Side-chain changes in a nanobody directed at a Cytophagales protein

The target was a nucleotidyltransferase domain-containing protein from Cytophagales, possibly a single domain of it.

Target sequence: MTSLQQITSEFKQSMLRLYGDQLAQVILYGSYARGDYNAESDVDLAVVLHIERVERWREVERIAPVVVDLSVKYNCLISPIVLEASRLNGSQNLFIRHVRQEGIAL

Starting nanobody, numbered sequentially along the chain: QVQLQESGGGLVQAGGSLRLSCAASGSILSGNATTWYRQAPGKQREWVATMLPKDYVLYASSVEGRFTLSRDNAKNTVYLQMNSLKPEDTAVYYCNLRTKSGEYWGQGTQVTVSS

All structures and binding effects here are model predictions, and experiments might show something different.

1. Changing leucine 52 to glutamate in CDR2 was expected to hurt binding, so the starting nanobody remained the template, the design on which further changes were made. Neither sequence could be placed reliably on the target, so no contact explained the difference.

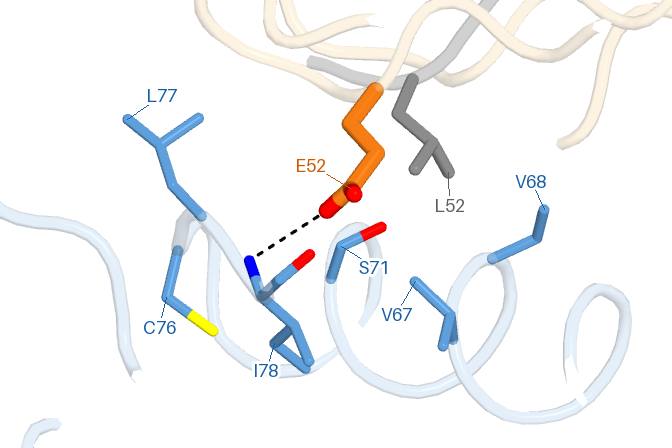
Leucine 52 to glutamate near target Val68, Ser71 and Leu77, with the old side chain gray, the new one orange and target residues blue. Each close-up shows one of several predicted models, with close polar atoms joined by dashes; the text goes by what most predictions agree on, which may be fewer bonds.

2. Asparagine 32 to tyrosine, in CDR1, was predicted to be neutral and was not kept. The binding position stayed uncertain, with no sign that the aromatic ring had found a partner.

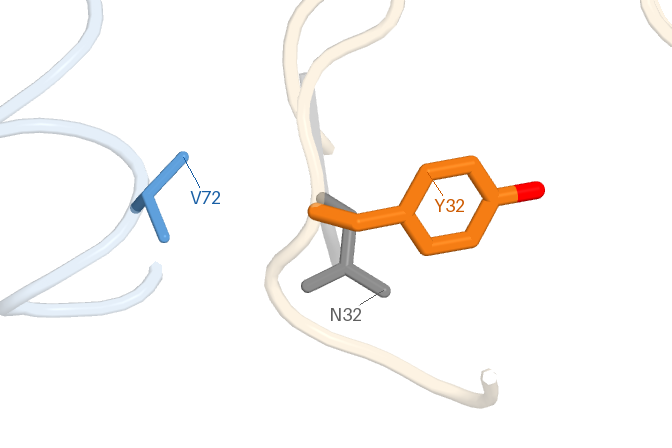
Asparagine 32 to tyrosine, shown with target Val72.

3. With proline 53 changed to histidine in CDR2, the nanobody was expected to be a much stronger binder, and it became the template. A well-defined complex now appeared, in which His53 lay against target Ser71, Asn75 and Cys76, where a helix gives way to a loop, and hydrogen-bonded to Asn75. Proline has no hydrogen-bond donor and restricts the backbone, so the gain may have come from the new polar group, a freer CDR2, or both.

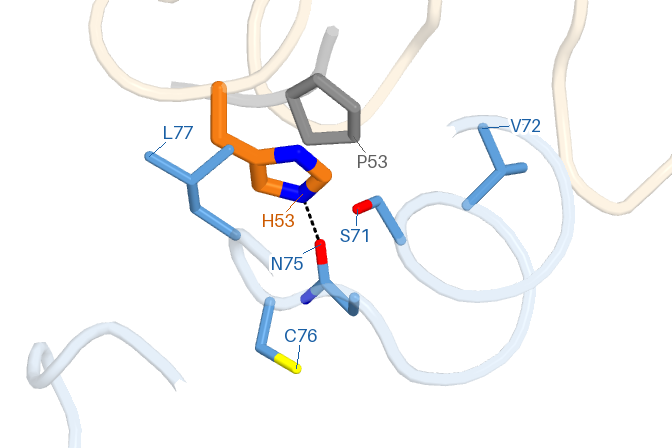
Proline 53 to histidine beside target Ser71, Asn75 and Cys76.

4. This trial combined glycine 31 to threonine in CDR1 with tyrosine 56 to leucine and tyrosine 59 to phenylalanine in CDR2. The result was a poorer predicted binder and was set aside. Where glycine had only grazed the target, Thr31 met Ser71 and hydrogen-bonded to Asn75, but the binder's His53 lost its contacts with both. Leu56 gave up the tyrosine's contact with target Leu77 and merely brushed Val67 and Ile78, while Phe59 gained a faint touch on Glu61. The new contacts apparently did not repay the lost ones, although no single change could be blamed.

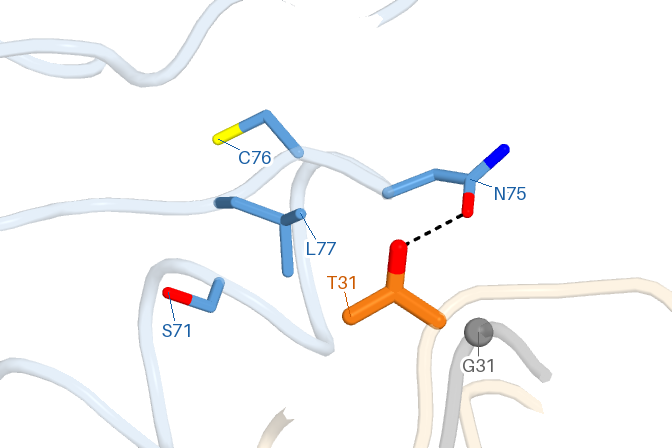
Glycine 31 to threonine, shown with target Ser71 and Asn75.

5. Tyrosine 56 to threonine, made alone, was predicted to be strongly deleterious, and the tyrosine stayed. Thr56 still reached Leu77 on a target strand, but the binder's Leu52 no longer did. The large ring may therefore have helped organize the nonpolar CDR2 surface around Leu77 in a way that a short, branched side chain could not.

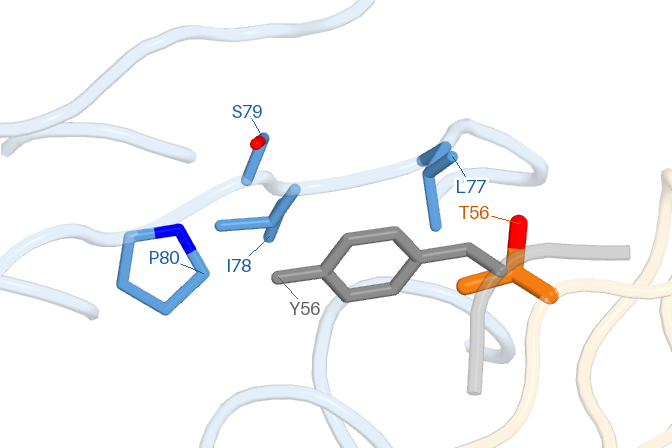
Tyrosine 56 to threonine beside target Leu77, Ile78, Ser79 and Pro80.

6. Tyrosine 56 to asparagine, leucine 58 to isoleucine in CDR2 and arginine 98 to isoleucine in CDR3 together left the nanobody far less likely to bind, by the model. The template was retained. In it, Tyr56 covered target Leu77, Leu58 rested on the helical Ala64 and Val67, and Arg98 formed a salt bridge with Asp69. The variant had no dependable binding position, and the loss could not be apportioned among the changes.

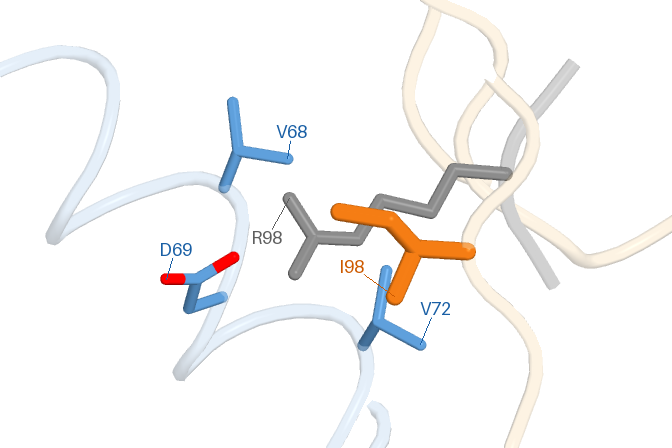
Arginine 98 to isoleucine near target Val68, Asp69 and Val72.

7. On its own, arginine 98 to asparagine was expected to hurt, and it was dropped. The salt bridge to target Asp69 gave way to glancing contacts with Val68, Asp69 and Val72. A short, neutral, polar side chain probably offered too little here, supplying neither a charge for the aspartate nor much nonpolar surface for the valines.

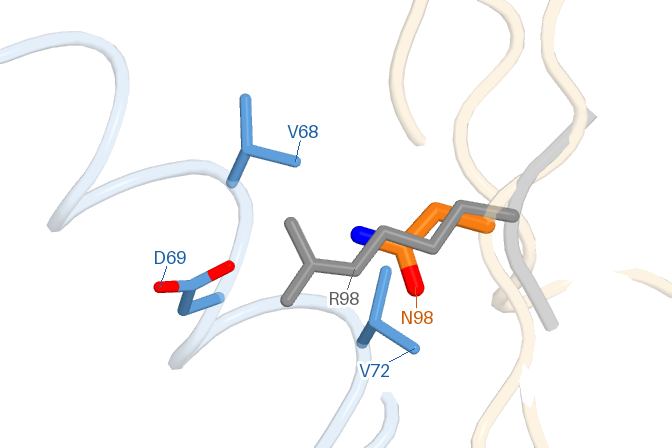
Arginine 98 to asparagine, with target Val68, Asp69 and Val72.

8. Glycine 31 to aspartate, leucine 58 to arginine and, in CDR3, lysine 100 to histidine gave a much poorer predicted binder, which was discarded. The model could no longer settle on a complex. Gly31 and Lys100 had only skimmed the target around Val72 and Asn75, whereas Leu58 had sat against Ala64 and Val67. A charge on that nonpolar patch was a plausible cause, though it was not tested separately.

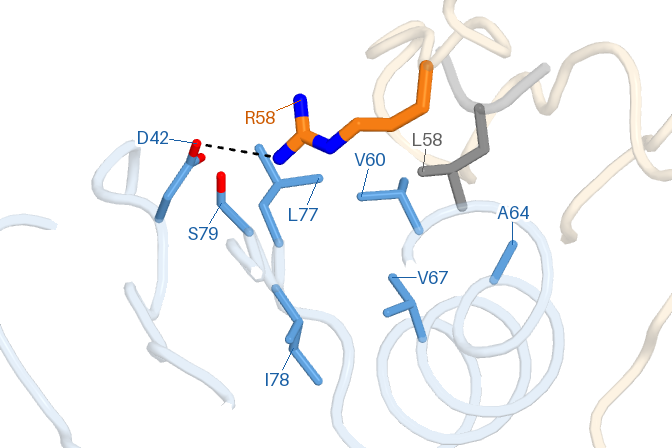
Leucine 58 to arginine near target Val60, Ala64 and Val67.

9. Threonine 99 to serine, in CDR3, was predicted to make little difference, and the threonine was left in place. Both residues made only marginal contact with target Val72, suggesting that threonine's extra methyl group contributed little.

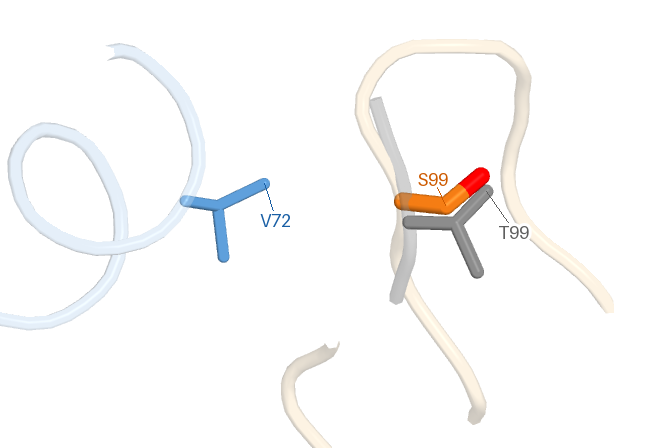
Threonine 99 to serine beside target Val72.

10. Leucine 52 to histidine was paired with tyrosine 59 to tryptophan. The pair was expected to hurt greatly and was not adopted. Leu52 had bridged the target's helix and strand, touching Val68, Ser71 and Leu77, while Tyr59 had no lasting contact; the variant could not be placed with confidence. Together with the glutamate of trial 1, this suggested that position 52 needed a nonpolar side chain, although the tryptophan may have contributed.

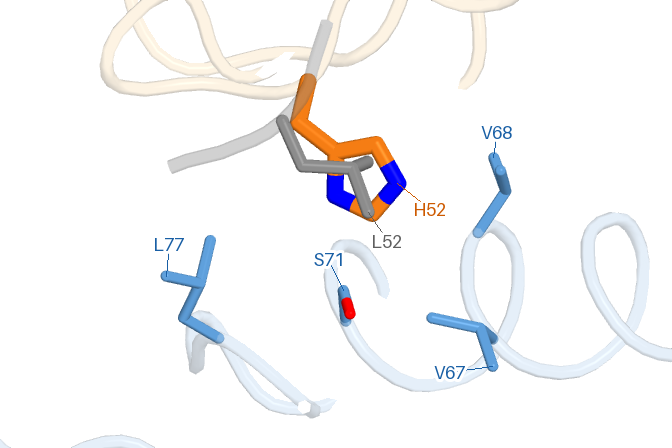
Leucine 52 to histidine among target Val67, Val68, Ser71 and Leu77.

11. Threonine 50 to alanine in CDR2, leucine 58 to alanine and lysine 100 to tryptophan were jointly predicted to be highly deleterious, leaving the template unchanged. No reliable complex remained. Thr50 had lain against target Val68 and Leu58 against Ala64 and Val67, so the alanines presumably stripped packing surface from the helix. The effect of a bulky ring at the lightly engaged position 100 could not be separated from this.

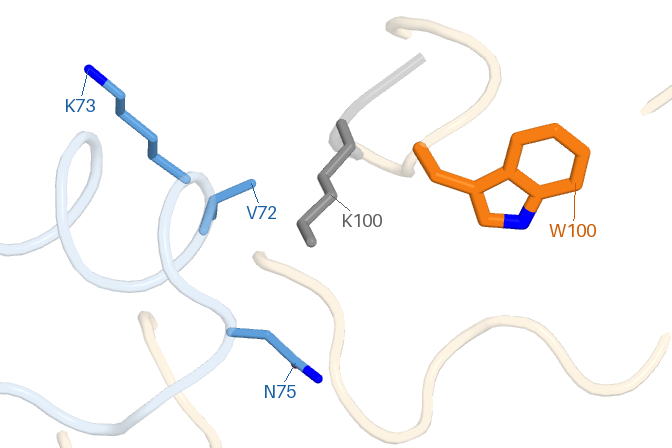
Lysine 100 to tryptophan near target Val72, Lys73 and Asn75, with the variant laid onto the earlier design's pose.

12. With leucine 58 to serine as its only change, the nanobody was expected to be a far weaker binder, and the leucine was kept. Replacing the side chain that covered target Ala64 and Val67 was enough to leave the binding position unresolved. Serine was probably too small and too polar for this hydrophobic face of the helix.

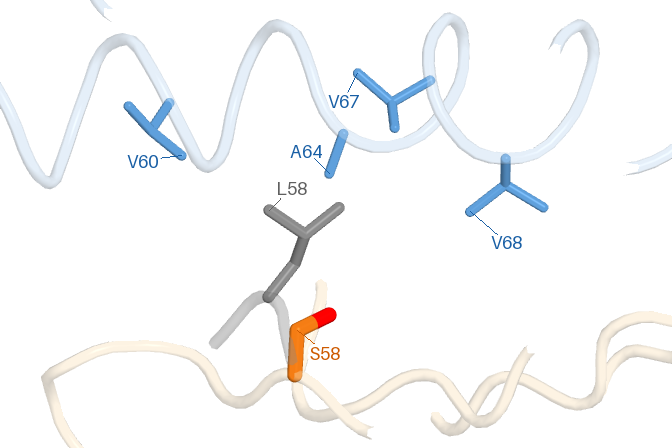
Leucine 58 to serine facing target Val60, Ala64, Val67 and Val68.

13. Tyrosine 56 to isoleucine with leucine 58 to valine made binding much less likely, by the model, and neither was carried forward. The template's contacts with target Leu77, Ala64 and Val67 gave way to an undefined complex. Both replacements were hydrophobic, but smaller and branched close to the backbone, which suggested that reach and shape mattered at one or both positions.

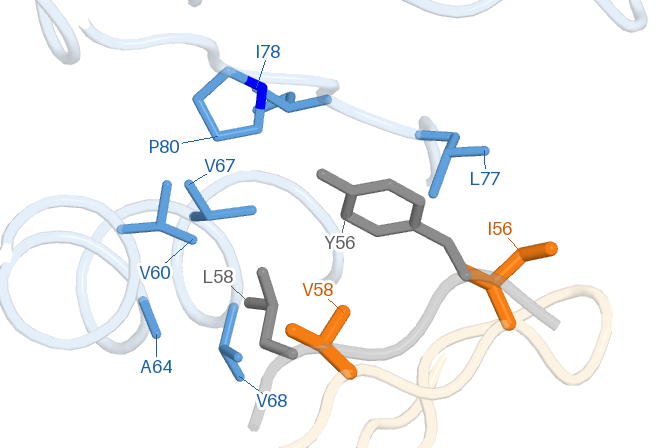
Tyrosine 56 to isoleucine and leucine 58 to valine, with target Ala64, Val67 and Leu77.

14. Histidine 53 to lysine and lysine 100 to threonine together yielded a better predicted binder, which became the template. Lys53 preserved the hydrogen bond to target Asn75 and the contacts with Asn75 and Cys76, though not that with Ser71. Thr100 just reached Val72 and no longer approached Lys73 or Asn75. Removing a positive charge near target Lys73 may have helped, but the contacts did not clearly explain the gain or assign it to either change.

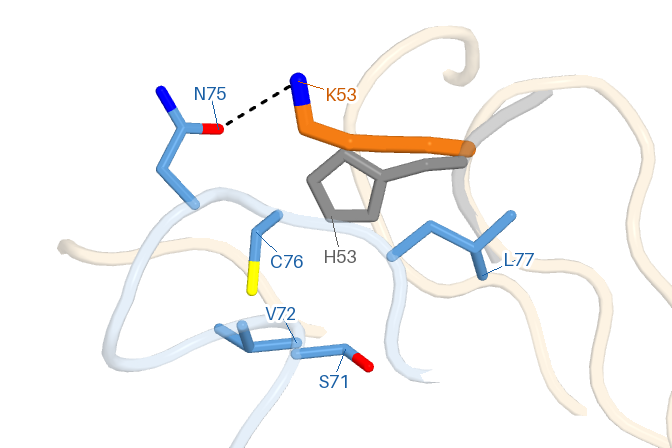
Histidine 53 to lysine, shown with target Ser71, Asn75 and Cys76.

15. In CDR1, leucine 29 to proline, glycine 31 to serine and asparagine 32 to tyrosine were made together. The set was predicted to be beneficial and was carried into the template. Whereas glycine had only brushed target Asn75, Ser31 lay against it and hydrogen-bonded both to it and to the backbone of Val72. Pro29, like the leucine, stayed clear of the target, Tyr32 newly grazed Val72, and the binder's Thr100 settled more closely on that valine. A small hydroxyl suits the polar groups exposed at a helix end, making Ser31 a plausible contributor, though it was never isolated.

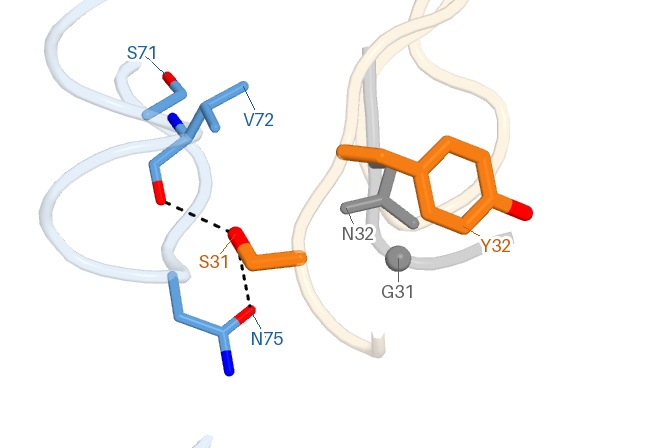
Glycine 31 to serine and asparagine 32 to tyrosine near target Val72 and Asn75, with the old binder laid onto the new pose.

16. Serine 31 to alanine with leucine 58 to phenylalanine was expected to hurt severely, and the template stood. Ala31 still touched target Asn75 but lost the serine's hydrogen bonds. Phe58 extended beyond Ala64 and Val67 to Val60 and Pro80, yet the binder's framework lost the contact of Trp47 with Ala64 and the backbone hydrogen bond from Ser61 to Glu61. Binder Lys53 traded its packing against Asn75 for a bond to that residue's backbone. The ring may have pushed the framework away, but the missing hydroxyl could also have been responsible for the decline.

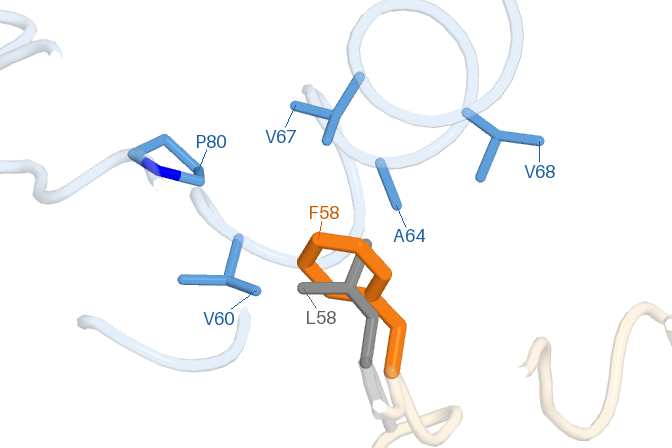
Leucine 58 to phenylalanine among target Val60, Ala64, Val67 and Pro80.

17. Serine 31 to aspartate and arginine 98 to threonine produced a far poorer predicted binder and were not retained. Asp31 still bonded to target Asn75 but not to the Val72 backbone, presumably because a carboxylate cannot donate a hydrogen bond to a carbonyl. Thr98 lost the salt bridge and packing with Asp69 and only skimmed Val72. Either change might have been costly, and a new bond from binder Lys53 to the Asn75 backbone did not compensate.

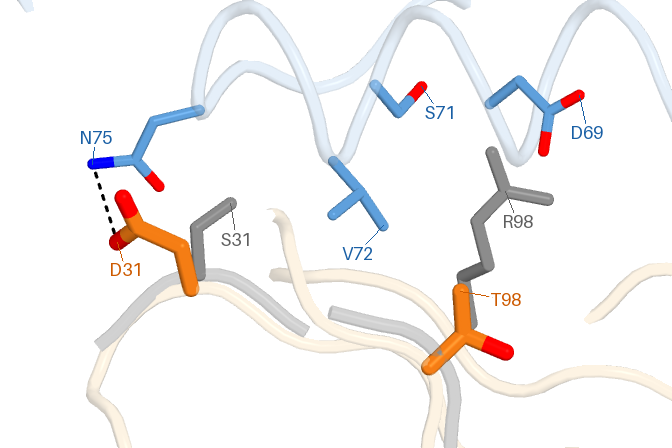
Serine 31 to aspartate and arginine 98 to threonine, with target Asp69, Val72 and Asn75.

18. Threonine 99 to serine together with serine 101 to lysine, both in CDR3, was predicted to be neutral, so the template was unchanged. Position 99 again only grazed target Val72, and position 101 had no persistent partner either way. Binder Lys53 exchanged its packing against Asn75 for a bond to that residue's backbone, with no evident net effect.

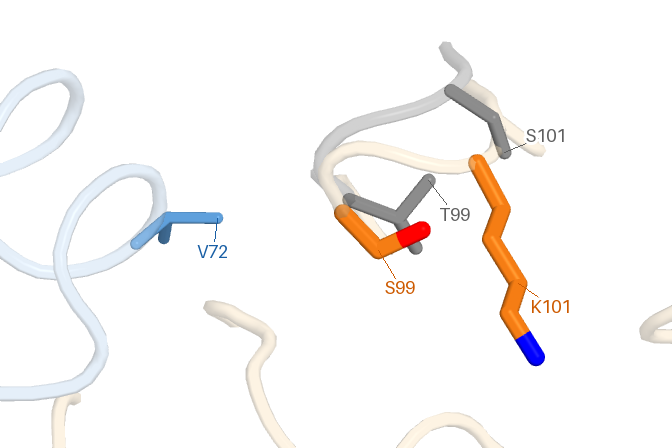
Threonine 99 to serine and serine 101 to lysine, shown with target Val72.

19. Arginine 98 to isoleucine, now made alone, was expected neither to help nor to hurt, and the arginine remained. The salt bridge to target Asp69 disappeared, leaving light contacts with Val68, Asp69 and Val72. The bridge thus seemed dispensable in this template. Isoleucine may have suited the valines better than asparagine did in trial 7, although the contacts were similar and the templates differed.

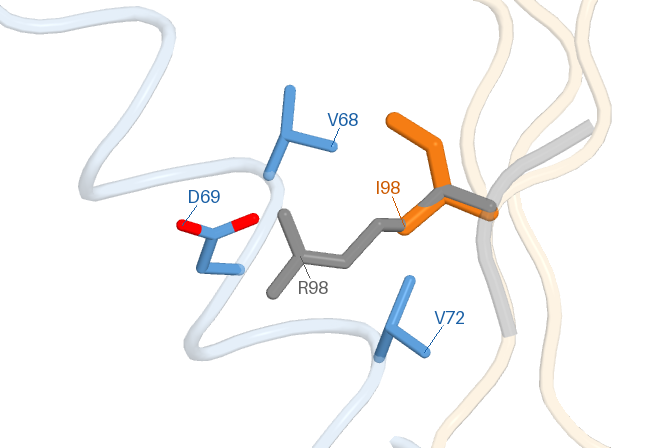
Arginine 98 to isoleucine beside target Val68, Asp69 and Val72.

The best design overall was the template from trial 15, which differed from the start by Pro29, Ser31, Tyr32, Lys53 and Thr100. It was a far better predicted binder than the starting nanobody, with a confidently modelled interface.

Final sequence: QVQLQESGGGLVQAGGSLRLSCAASGSIPSSYATTWYRQAPGKQREWVATMLKKDYVLYASSVEGRFTLSRDNAKNTVYLQMNSLKPEDTAVYYCNLRTTSGEYWGQGTQVTVSS

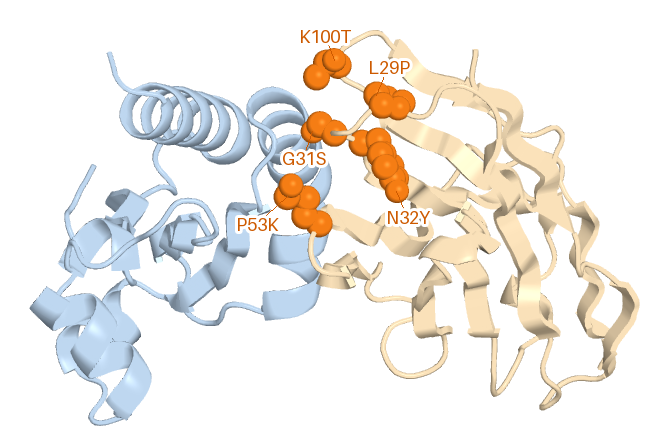
The final complex, with the target pale blue, the binder pale orange and the side chains that differ from the start as orange spheres.

Against this target, the predictions favored a nonpolar CDR2 surface over the helix and adjoining strand: binder Leu58 on target Ala64 and Val67, Thr50 on Val68, Leu52 on Val68, Ser71 and Leu77, and the ring of Tyr56 on Leu77. At the end of the helix they favored hydrogen-bond donors, with lysine or histidine at binder position 53 and a small serine at 31 engaging target Asn75. Binder Thr100 rested on target Val72, and Arg98 paired with Asp69, although isoleucine did about as well at 98. Binder Lys54, bonded to target Asp42 and the Glu40 backbone, and framework Trp47 and Ser61, against target Trp57, Glu61 and Ala64, completed the interface but were never varied. Binder positions 99 and 101 appeared tolerant.

The predictions argued against polar or charged residues at binder position 52, smaller side chains at 56 and short polar ones at 98. Every variant that replaced Leu58 was a much poorer predicted binder, though only serine was tested alone. Nor did they reward new contacts gained at the expense of established ones.